# A nanobody interface with a FixH family protein

The starting design is a nanobody (VHH) set against the strands and neighbouring loops of a FixH family protein from Bacillaceae. The target sequence may be one domain of that protein. All structures and binding outcomes here come from computation, not measurement.

Target sequence: MKKMNRWIPFLIMTIALTACGDREQHAEHKEKKEVSTEMLEVQLHGPDTLVKSETGHFEAVVIQGDEKVEDAEEVEFEIWLEGAKETSINLEAENEGNGVYSVKHSFEQEGEYIVQSHVTARDMHTMPTKKVIVSNE

Starting nanobody: QVQLVESGGGLVQVGGSLRLSCVVSGSVDGIYKMGWYRQAPGKRREMVADIRSTGRIRYAGSVKGRFTISRDNAKKTSYLQMNNVKPEDTGVYYCRLISAFSYWGQGTQVTVSS

Backbone model:
Amino acid sequence: MKKMNRWIPFLIMTIALTACGDREQHAEHKEKKEVSTEMLEVQLHGPDTLVKSETGHFEAVVIQGDEKVEDAEEVEFEIWLEGAKETSINLEAENEGNGVYSVKHSFEQEGEYIVQSHVTARDMHTMPTKKVIVSNE
Amino acid sequence: QVQLVESGGGLVQVGGSLRLSCVVSGSVDGIYKMGWYRQAPGKRREMVADIRSTGRIRYAGSVKGRFTISRDNAKKTSYLQMNNVKPEDTGVYYCRLISAFSYWGQGTQVTVSS
């Protein structure tokens, strides 16, 4: 065998080897599909409090089942003053690898803000929120 | 039960105009954005334009200044006005809606003829 086949196309029943109750027919008849149907989970991390003009670092850790999702189609953070969604801005995240997507942002007005990560991956969209309190100093 | 229904595709001459519409049928809560994608034969599907619930709009560089996206939130409808079309705009145009899930329309063919 001169060459191993590629790695991607065997989402179909590759790996778990094969044999029918015997050493021969390992057959993935375990019937475990290789395509996950689990919901996308996003863990949104960042500071709970900041001082005006201080840079906050916010991260979305994107997971499906036990898999760190490193190929999210898009990760965007939406930030607005609580109660005033019309103040909303959008920030595109940097892909840090290992399922981590991040932004940095400085708040120039005091107040209570909502930070929401918008994660599109695996044809799903998940959008957890957290609150950030920005003080004047 | 959510369906996206595109309309307005067809044949258009180079330099002409065409308006695509996408109507959401069914109940969808929490729309984050709506957009238009296209796929030419033998190419990957690419983003053309999108508009977020905040009103923020993005365009692909190849269509900026020629295409305009808009939406009517009350009707859950997105529009793509295509002006000054070029042969490279030929392809299947897909409407996309993103909320808790990502939804796609079935696509509408746009053919730019010289």

Numbering is sequential along each chain and follows no antibody scheme. The binder's Lys33, Arg52, Arg56, Arg58 and Arg96 form salt bridges across an acidic patch comprising the target's Glu73, Glu74 and Glu76. Binder Tyr32, in CDR1, reaches target Glu76, His118 and His125, while CDR3 makes backbone hydrogen bonds to target Asp123 and His125.

Each candidate is built on the best design so far. Swapped residues always belong to the binder, and their contact partners to the target.

## CDR3 at His125 and CDR2 at Asn90

The first candidate combines Ile98→Pro and Ser99→Asp in CDR3. Ile98 rests against the target's His125, which Ser99 only grazes. Relative to the start, the pair confers greatly diminished predicted binding. No reliable pose emerges. Proline may distort the loop, and aspartate adds negative charge near an acidic surface, but their effects cannot be separated.

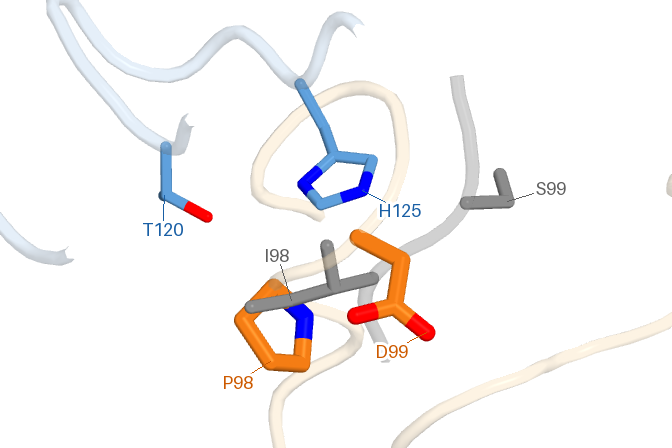
Ile98→Pro and Ser99→Asp near target Thr120 and His125, with old side chains gray, new ones orange and target residues blue. Dashes in these pictures mark polar contacts in a single prediction; the discussion ignores those that don't recur across predictions.

Thr54→Asn changes a CDR2 residue that lightly brushes the target's Glu78, Ser88 and Asn90. Under this swap, predicted affinity goes up. Asn54 hydrogen-bonds to Ser88, including its backbone, and to Asn90. Its amide can both donate and accept hydrogen bonds, which probably suits this polar edge. Asn54 is carried forward.

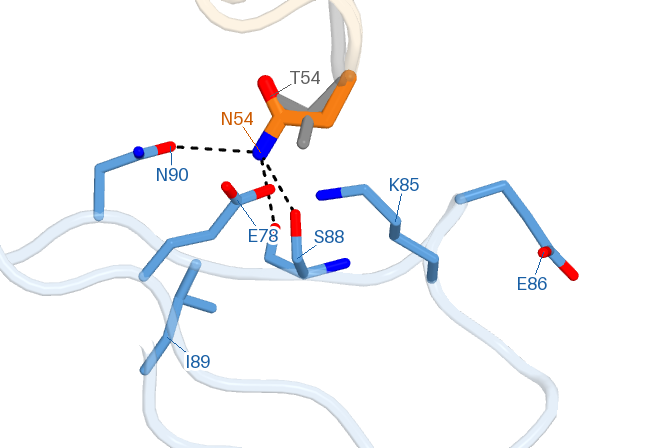
Thr54→Asn with target Glu78, Ser88, Asn90 and their neighbours.

## CDR1 and CDR3 around the target's histidines

Tyr32→Asn comes with Phe101→Leu. Tyr32 hydrogen-bonds to Glu76 and lies against His118 and His125, while Phe101 now just skims His125. The swaps render the modelled binder less sticky toward the target. In a shifted pose, Asn32 hydrogen-bonds to both histidines but loses Glu76, and Leu101 barely reaches Asp123 and Met124. Binder Asn54 gains a bond to target Glu78, while binder Arg56 leaves Asn90. The new bonds may not repay the lost aromatic surface.

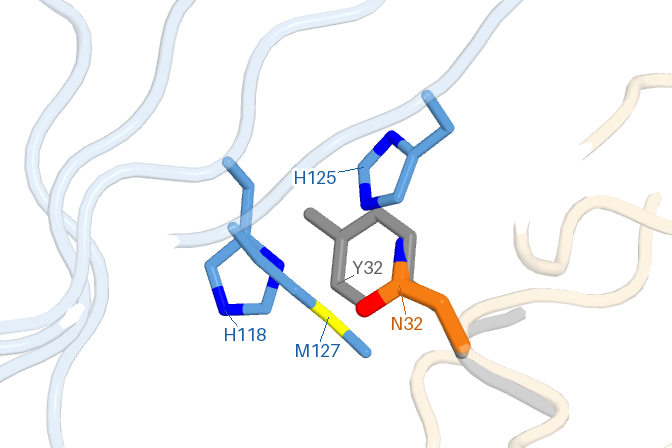
Tyr32→Asn with target His118, His125 and Met127.

The next candidate pairs Tyr32→Phe, removing the hydroxyl from the residue bonded to Glu76, with Ser99→Ile at the fringe of His125. We would expect binding to be much weaker than that of the best design so far. The model finds no convincing placement. The missing hydroxyl or a bulky branched residue in CDR3 could be responsible.

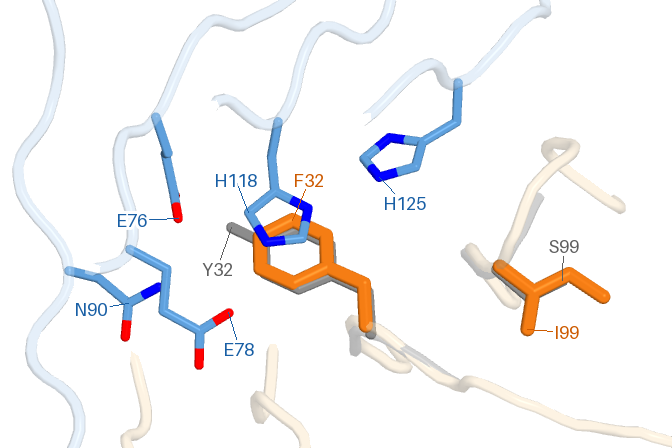
Tyr32→Phe and Ser99→Ile with target Glu76, His118, His125 and nearby residues.

Ser99→Ala and Ser102→Val replace serines that, in the current pose, have only glancing contact with His125 and Asp123, respectively. If tested, this candidate is predicted to come out ahead. The pose shifts, with Val102 nestling against Asp123 and forming a backbone-to-backbone hydrogen bond with it. Ala99 remains peripheral, and binder Asn54 gains a bond to Glu78. Valine's preference for an extended backbone may help, though neither swap is isolated. Both are kept.

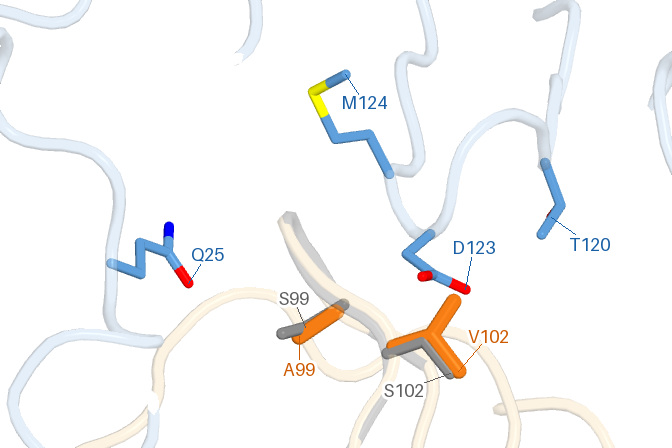
Ser102→Val and Ser99→Ala with target Gln25, Thr120, Asp123 and Met124.

Ala100→Ser is combined with Tyr103→Ser. Ala100 shares a backbone hydrogen bond with His125, and Tyr103 has no lasting target contact. Once these swaps are made, the predicted interaction is strengthened. Ser100 only grazes His125 and Met127, and Ser103 stays unengaged, so their own contacts do not explain the gain.

The pose moves, however. Binder Tyr32 gains a hydrogen bond to Asn90, binder Arg96 gains a salt bridge to Asp123, and binder Asn54 trades Glu78 for the Ser88 backbone. The binder's Phe101 leaves Met124, and its Val102 loses the backbone bond. The benefit may lie in this reseating, and both serines are carried forward.

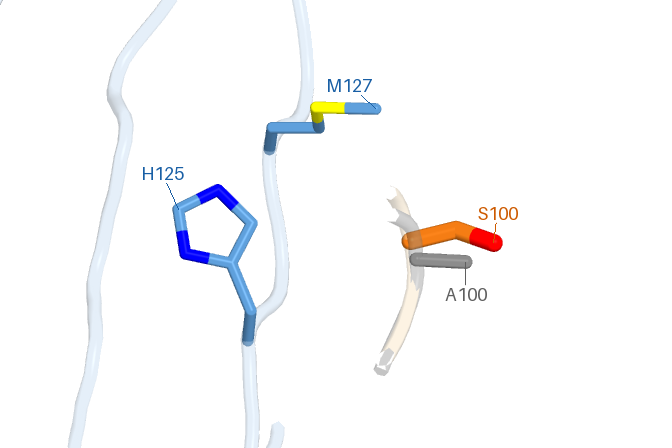
Ala100→Ser with target His125 and Met127.

Gly30→Thr and Tyr32→Gly both alter CDR1. Gly30 is marginally in contact with Met127, whereas Tyr32 engages Glu76, Asn90 and both histidines. Judged against the best design so far, the pair confers sharply diminished predicted binding. No dependable pose results. Removing the ring is a plausible cause, although threonine could also restrict a loop position that glycine leaves flexible.

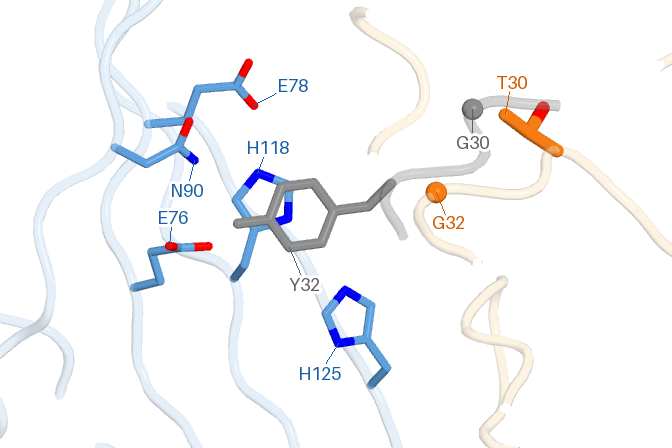
Tyr32→Gly and Gly30→Thr with target Glu76, Asn90, His118, His125 and Glu78.

## CDR2's polar edge and CDR3 near Asp123

Ser53→Asn and Phe101→Gln change residues that merely brush Glu78 and His125, respectively. With these swaps, computed affinity goes down. Asn53 only skims Glu78 and Lys85, and Gln101 makes no persistent contact. Binder Tyr32 comes off His125, and the binder's Arg96 and Trp104 lose their salt bridge and hydrogen bond to Asp123. Peripheral residues may therefore help position their neighbours.

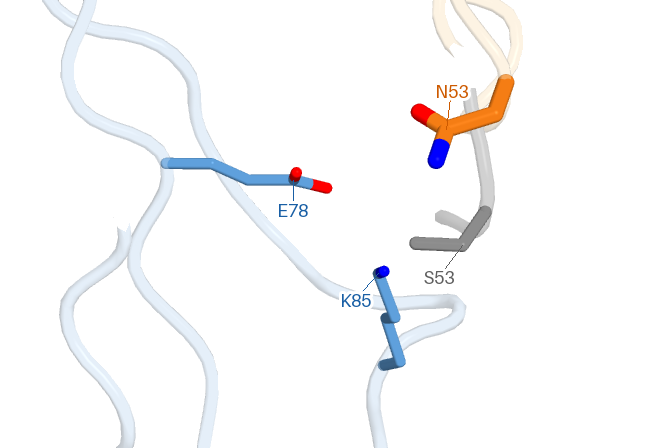
Ser53→Asn with target Glu78 and Lys85.

Asn54→Gln lengthens the amide bonded to Ser88 and Asn90, while Arg96→Leu removes the charge paired with Glu73 and Asp123. Together they render the binder far less sticky in the prediction. The complex has no trustworthy pose. Leucine cannot replace the salt bridges, and glutamine may overreach its partners, so either could contribute.

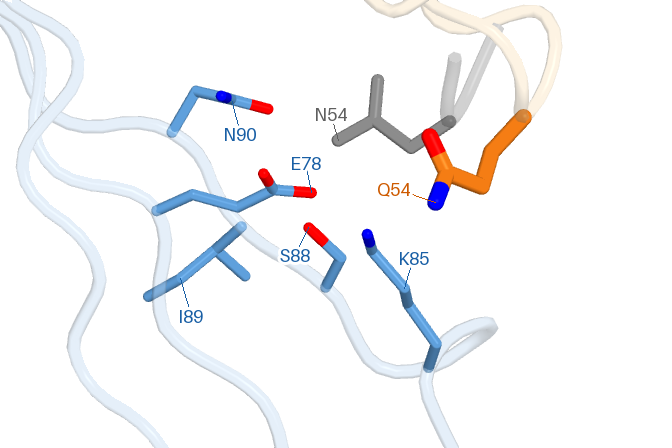
Asn54→Gln with target Ser88, Asn90 and their neighbours.

Ile98→Val trims one carbon from the side chain resting on His125. For this variant, we would expect weaker binding than for the best design so far. Val98 still meets His125, but the binder's Arg96 and Trp104 both lose Asp123. Isoleucine's extra bulk may help seat CDR3 so that those contacts can form.

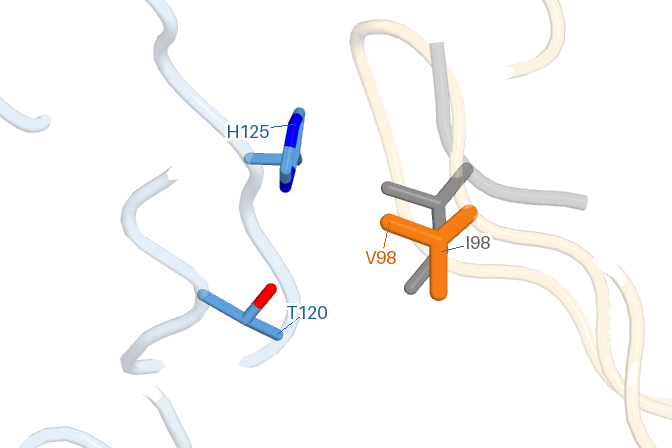
Ile98→Val with target Thr120 and His125.

Asn54→Arg puts a long, positive side chain in place of the amide bonded to Ser88 and Asn90. If tested, it is predicted to come out behind. Arg54 hydrogen-bonds to Ser88 and the Glu86 backbone but gives up Asn90, as does binder Tyr32. A close approach between like charges, binder Asp50 and target Glu74, also disappears. Arginine seems too long to reproduce asparagine's local bonding.

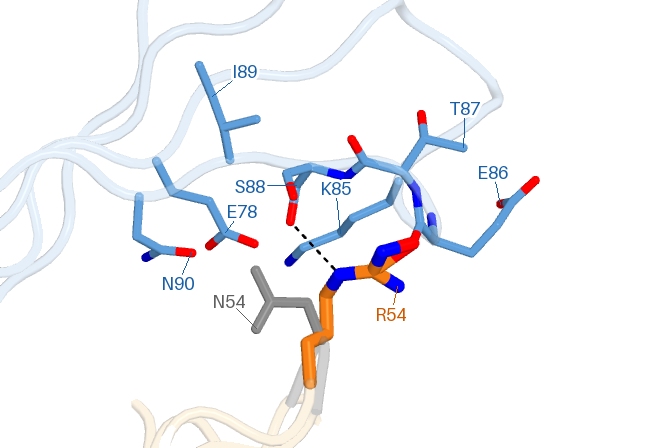
Asn54→Arg with target Glu86, Ser88, Asn90 and their neighbours.

## The aromatic contact and its polar surroundings

Tyr32→Phe is now paired with Phe101→Tyr. Tyr32 bonds to Glu76 and Asn90 and leans on both histidines, while Phe101 grazes His125. Once the swaps are made, the predicted interaction is roughly preserved. Phe32 lacks the hydrogen bonds but lies against Glu76, His118 and His125, and Tyr101 stays marginal. The ring thus appears more important than the hydroxyl. This casts suspicion on Ile99 in the earlier Phe32 candidate, although the backgrounds differ. Neither swap is kept.

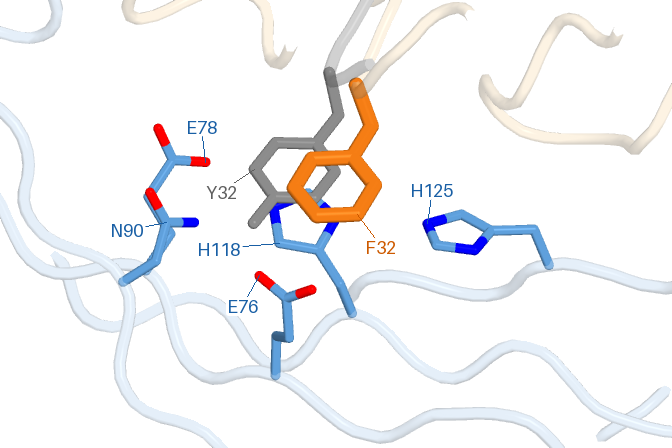
Tyr32→Phe with target Glu76, His118, His125 and nearby residues.

Arg96→Ser accompanies Ala99→Pro. Arg96 bridges Glu73 and Asp123, and Ala99 lightly touches His125 and Met127. Compared with the best design so far, the pair confers much diminished predicted binding. No credible pose is found. Both candidates lacking Arg96 fare this way, consistent with a need for its charge, but proline could independently disrupt CDR3.

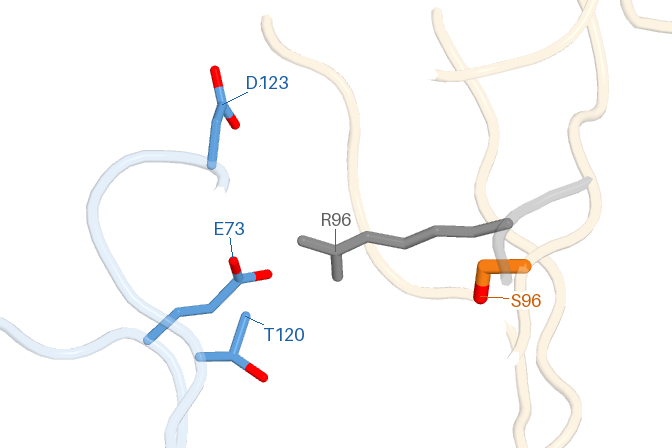
Arg96→Ser with target Glu73, Thr120 and Asp123.

Asn54→Asp turns the amide bonded to Ser88 and Asn90 into a carboxylate of similar size. Under this swap, modelled affinity falls. Asp54 keeps Asn90 but loses Ser88, probably because it cannot donate a side-chain hydrogen bond. Binder Asp50 moves away from Glu74, but binder Arg52 also loses its salt bridge there, and binder Arg56 leaves Asn90.

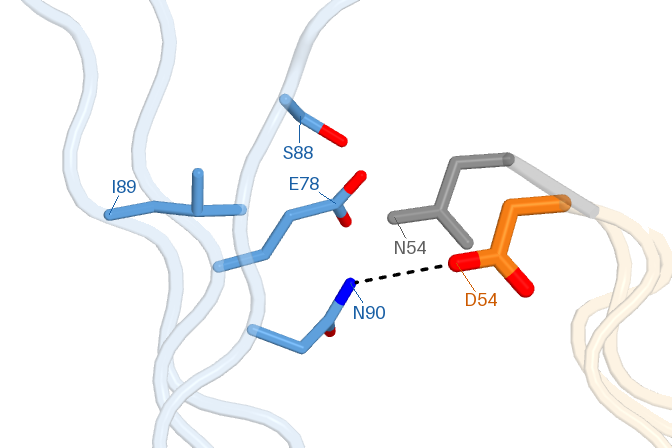
Asn54→Asp with target Glu78, Ser88, Ile89 and Asn90.

Tyr32→His changes the ring that contacts Glu76, Asn90 and the histidines, while Ser100→Ala restores the original residue beside His125 and Met127. The combination is predicted to make the binder less sticky. His32 retains Glu76 and both histidines but misses Asn90, which binder Arg56 also leaves. Ala100 remains peripheral. Since Phe32 is tolerated without the Asn90 bond, the smaller, more polar ring or the loss of Ser100 may matter more.

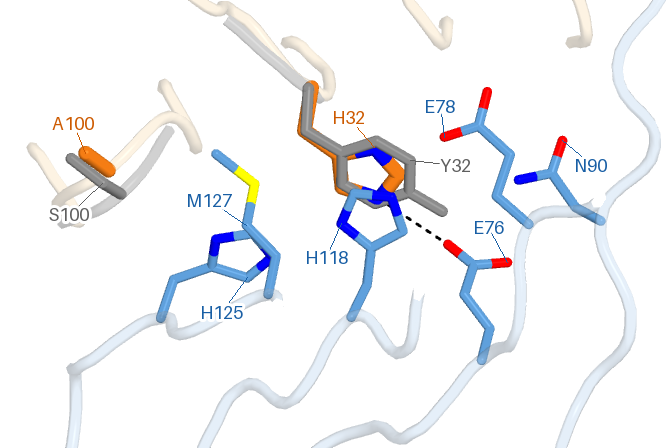
Tyr32→His and Ser100→Ala with target Glu76, Asn90, His118, His125 and nearby residues.

Asn54→Val puts a nonpolar branch at the site bonded to Ser88 and Asn90. We would expect this variant to bind more weakly than the best design so far. Val54 only brushes Lys85 and Ser88. Binder Arg56 loses Asn90, and binder Asp50 again draws away from Glu74. Together with threonine, arginine and aspartate, this suggests that the site prefers a short, neutral amide.

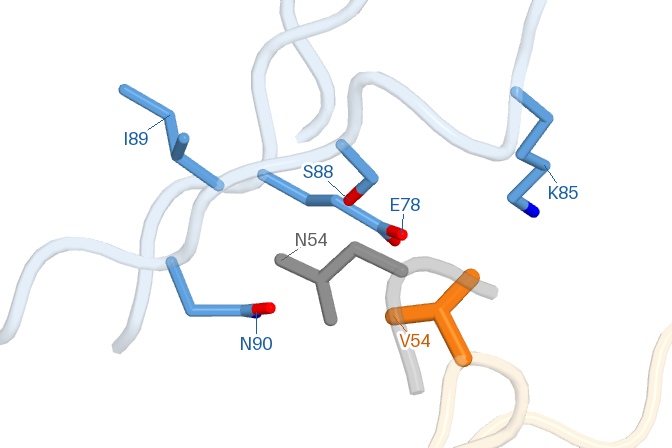
Asn54→Val with target Lys85, Ser88, Asn90 and their neighbours.

Tyr32→Ile is combined with Arg58→Lys. Tyr32 spans Glu76, Asn90 and the histidines, and Arg58 pairs with Glu74. If tested, the candidate is predicted to fall far behind. Ile32 contacts His118, His125 and Met127 without hydrogen bonding, and Lys58 forms salt bridges with Glu74, Glu76 and Glu92. Meanwhile, binder Asn54 loses Ser88 and binder Arg96 loses Asp123. The added bridges apparently cannot offset these losses, though neither swap can be singled out.

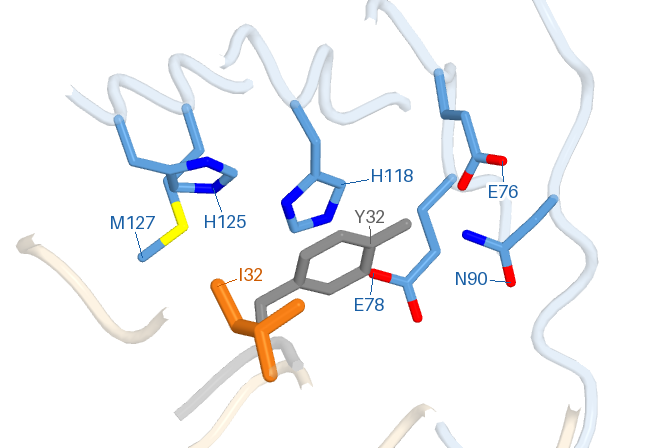
Tyr32→Ile with target Glu76, His118, His125, Met127 and nearby residues.

## The complete interface

The best design overall carries Thr54→Asn, Ser99→Ala, Ala100→Ser, Ser102→Val and Tyr103→Ser. Its predicted binding is far better than the start's, with moderate confidence in the modelled interface.

Final nanobody: QVQLVESGGGLVQVGGSLRLSCVVSGSVDGIYKMGWYRQAPGKRREMVADIRSNGRIRYAGSVKGRFTISRDNAKKTSYLQMNNVKPEDTGVYYCRLIASFVSWGQGTQVTVSS

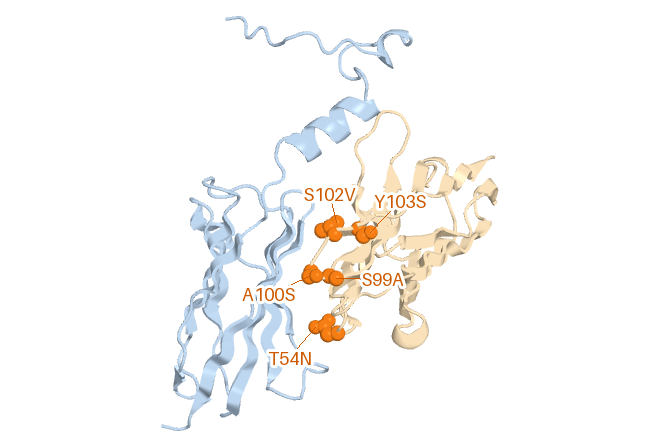
The final complex, with the target pale blue, the binder pale orange and side chains that differ from the start as orange spheres.

## What this target wants from a binder

The predictions favor positive side chains across the acidic patch. Binder Lys33, Arg52 and Arg58 meet target Glu74, with Arg52 also reaching Glu76. Binder Arg96 spans target Glu73 and Asp123, supported by hydrogen bonds from the framework's Tyr37 and Trp104, respectively.

At the target's histidines, they favor tyrosine or phenylalanine at binder position 32 and isoleucine over valine at 98. At target Ser88 and Asn90, they favor asparagine at binder position 54 over every alternative tried. In CDR3, small residues at 99, 100 and 103 are favored alongside Val102, which rests on target Asp123 and Met124, although this evidence comes from paired swaps.

The predictions argue against a charged or nonpolar residue at binder position 54 and against shortening Ile98. Less directly, they discourage losing the ring at 32 or 101, removing Arg96, or placing proline at 98 or 99. New contacts are of doubtful value when they displace the existing ones to target Ser88, Asn90 and Asp123.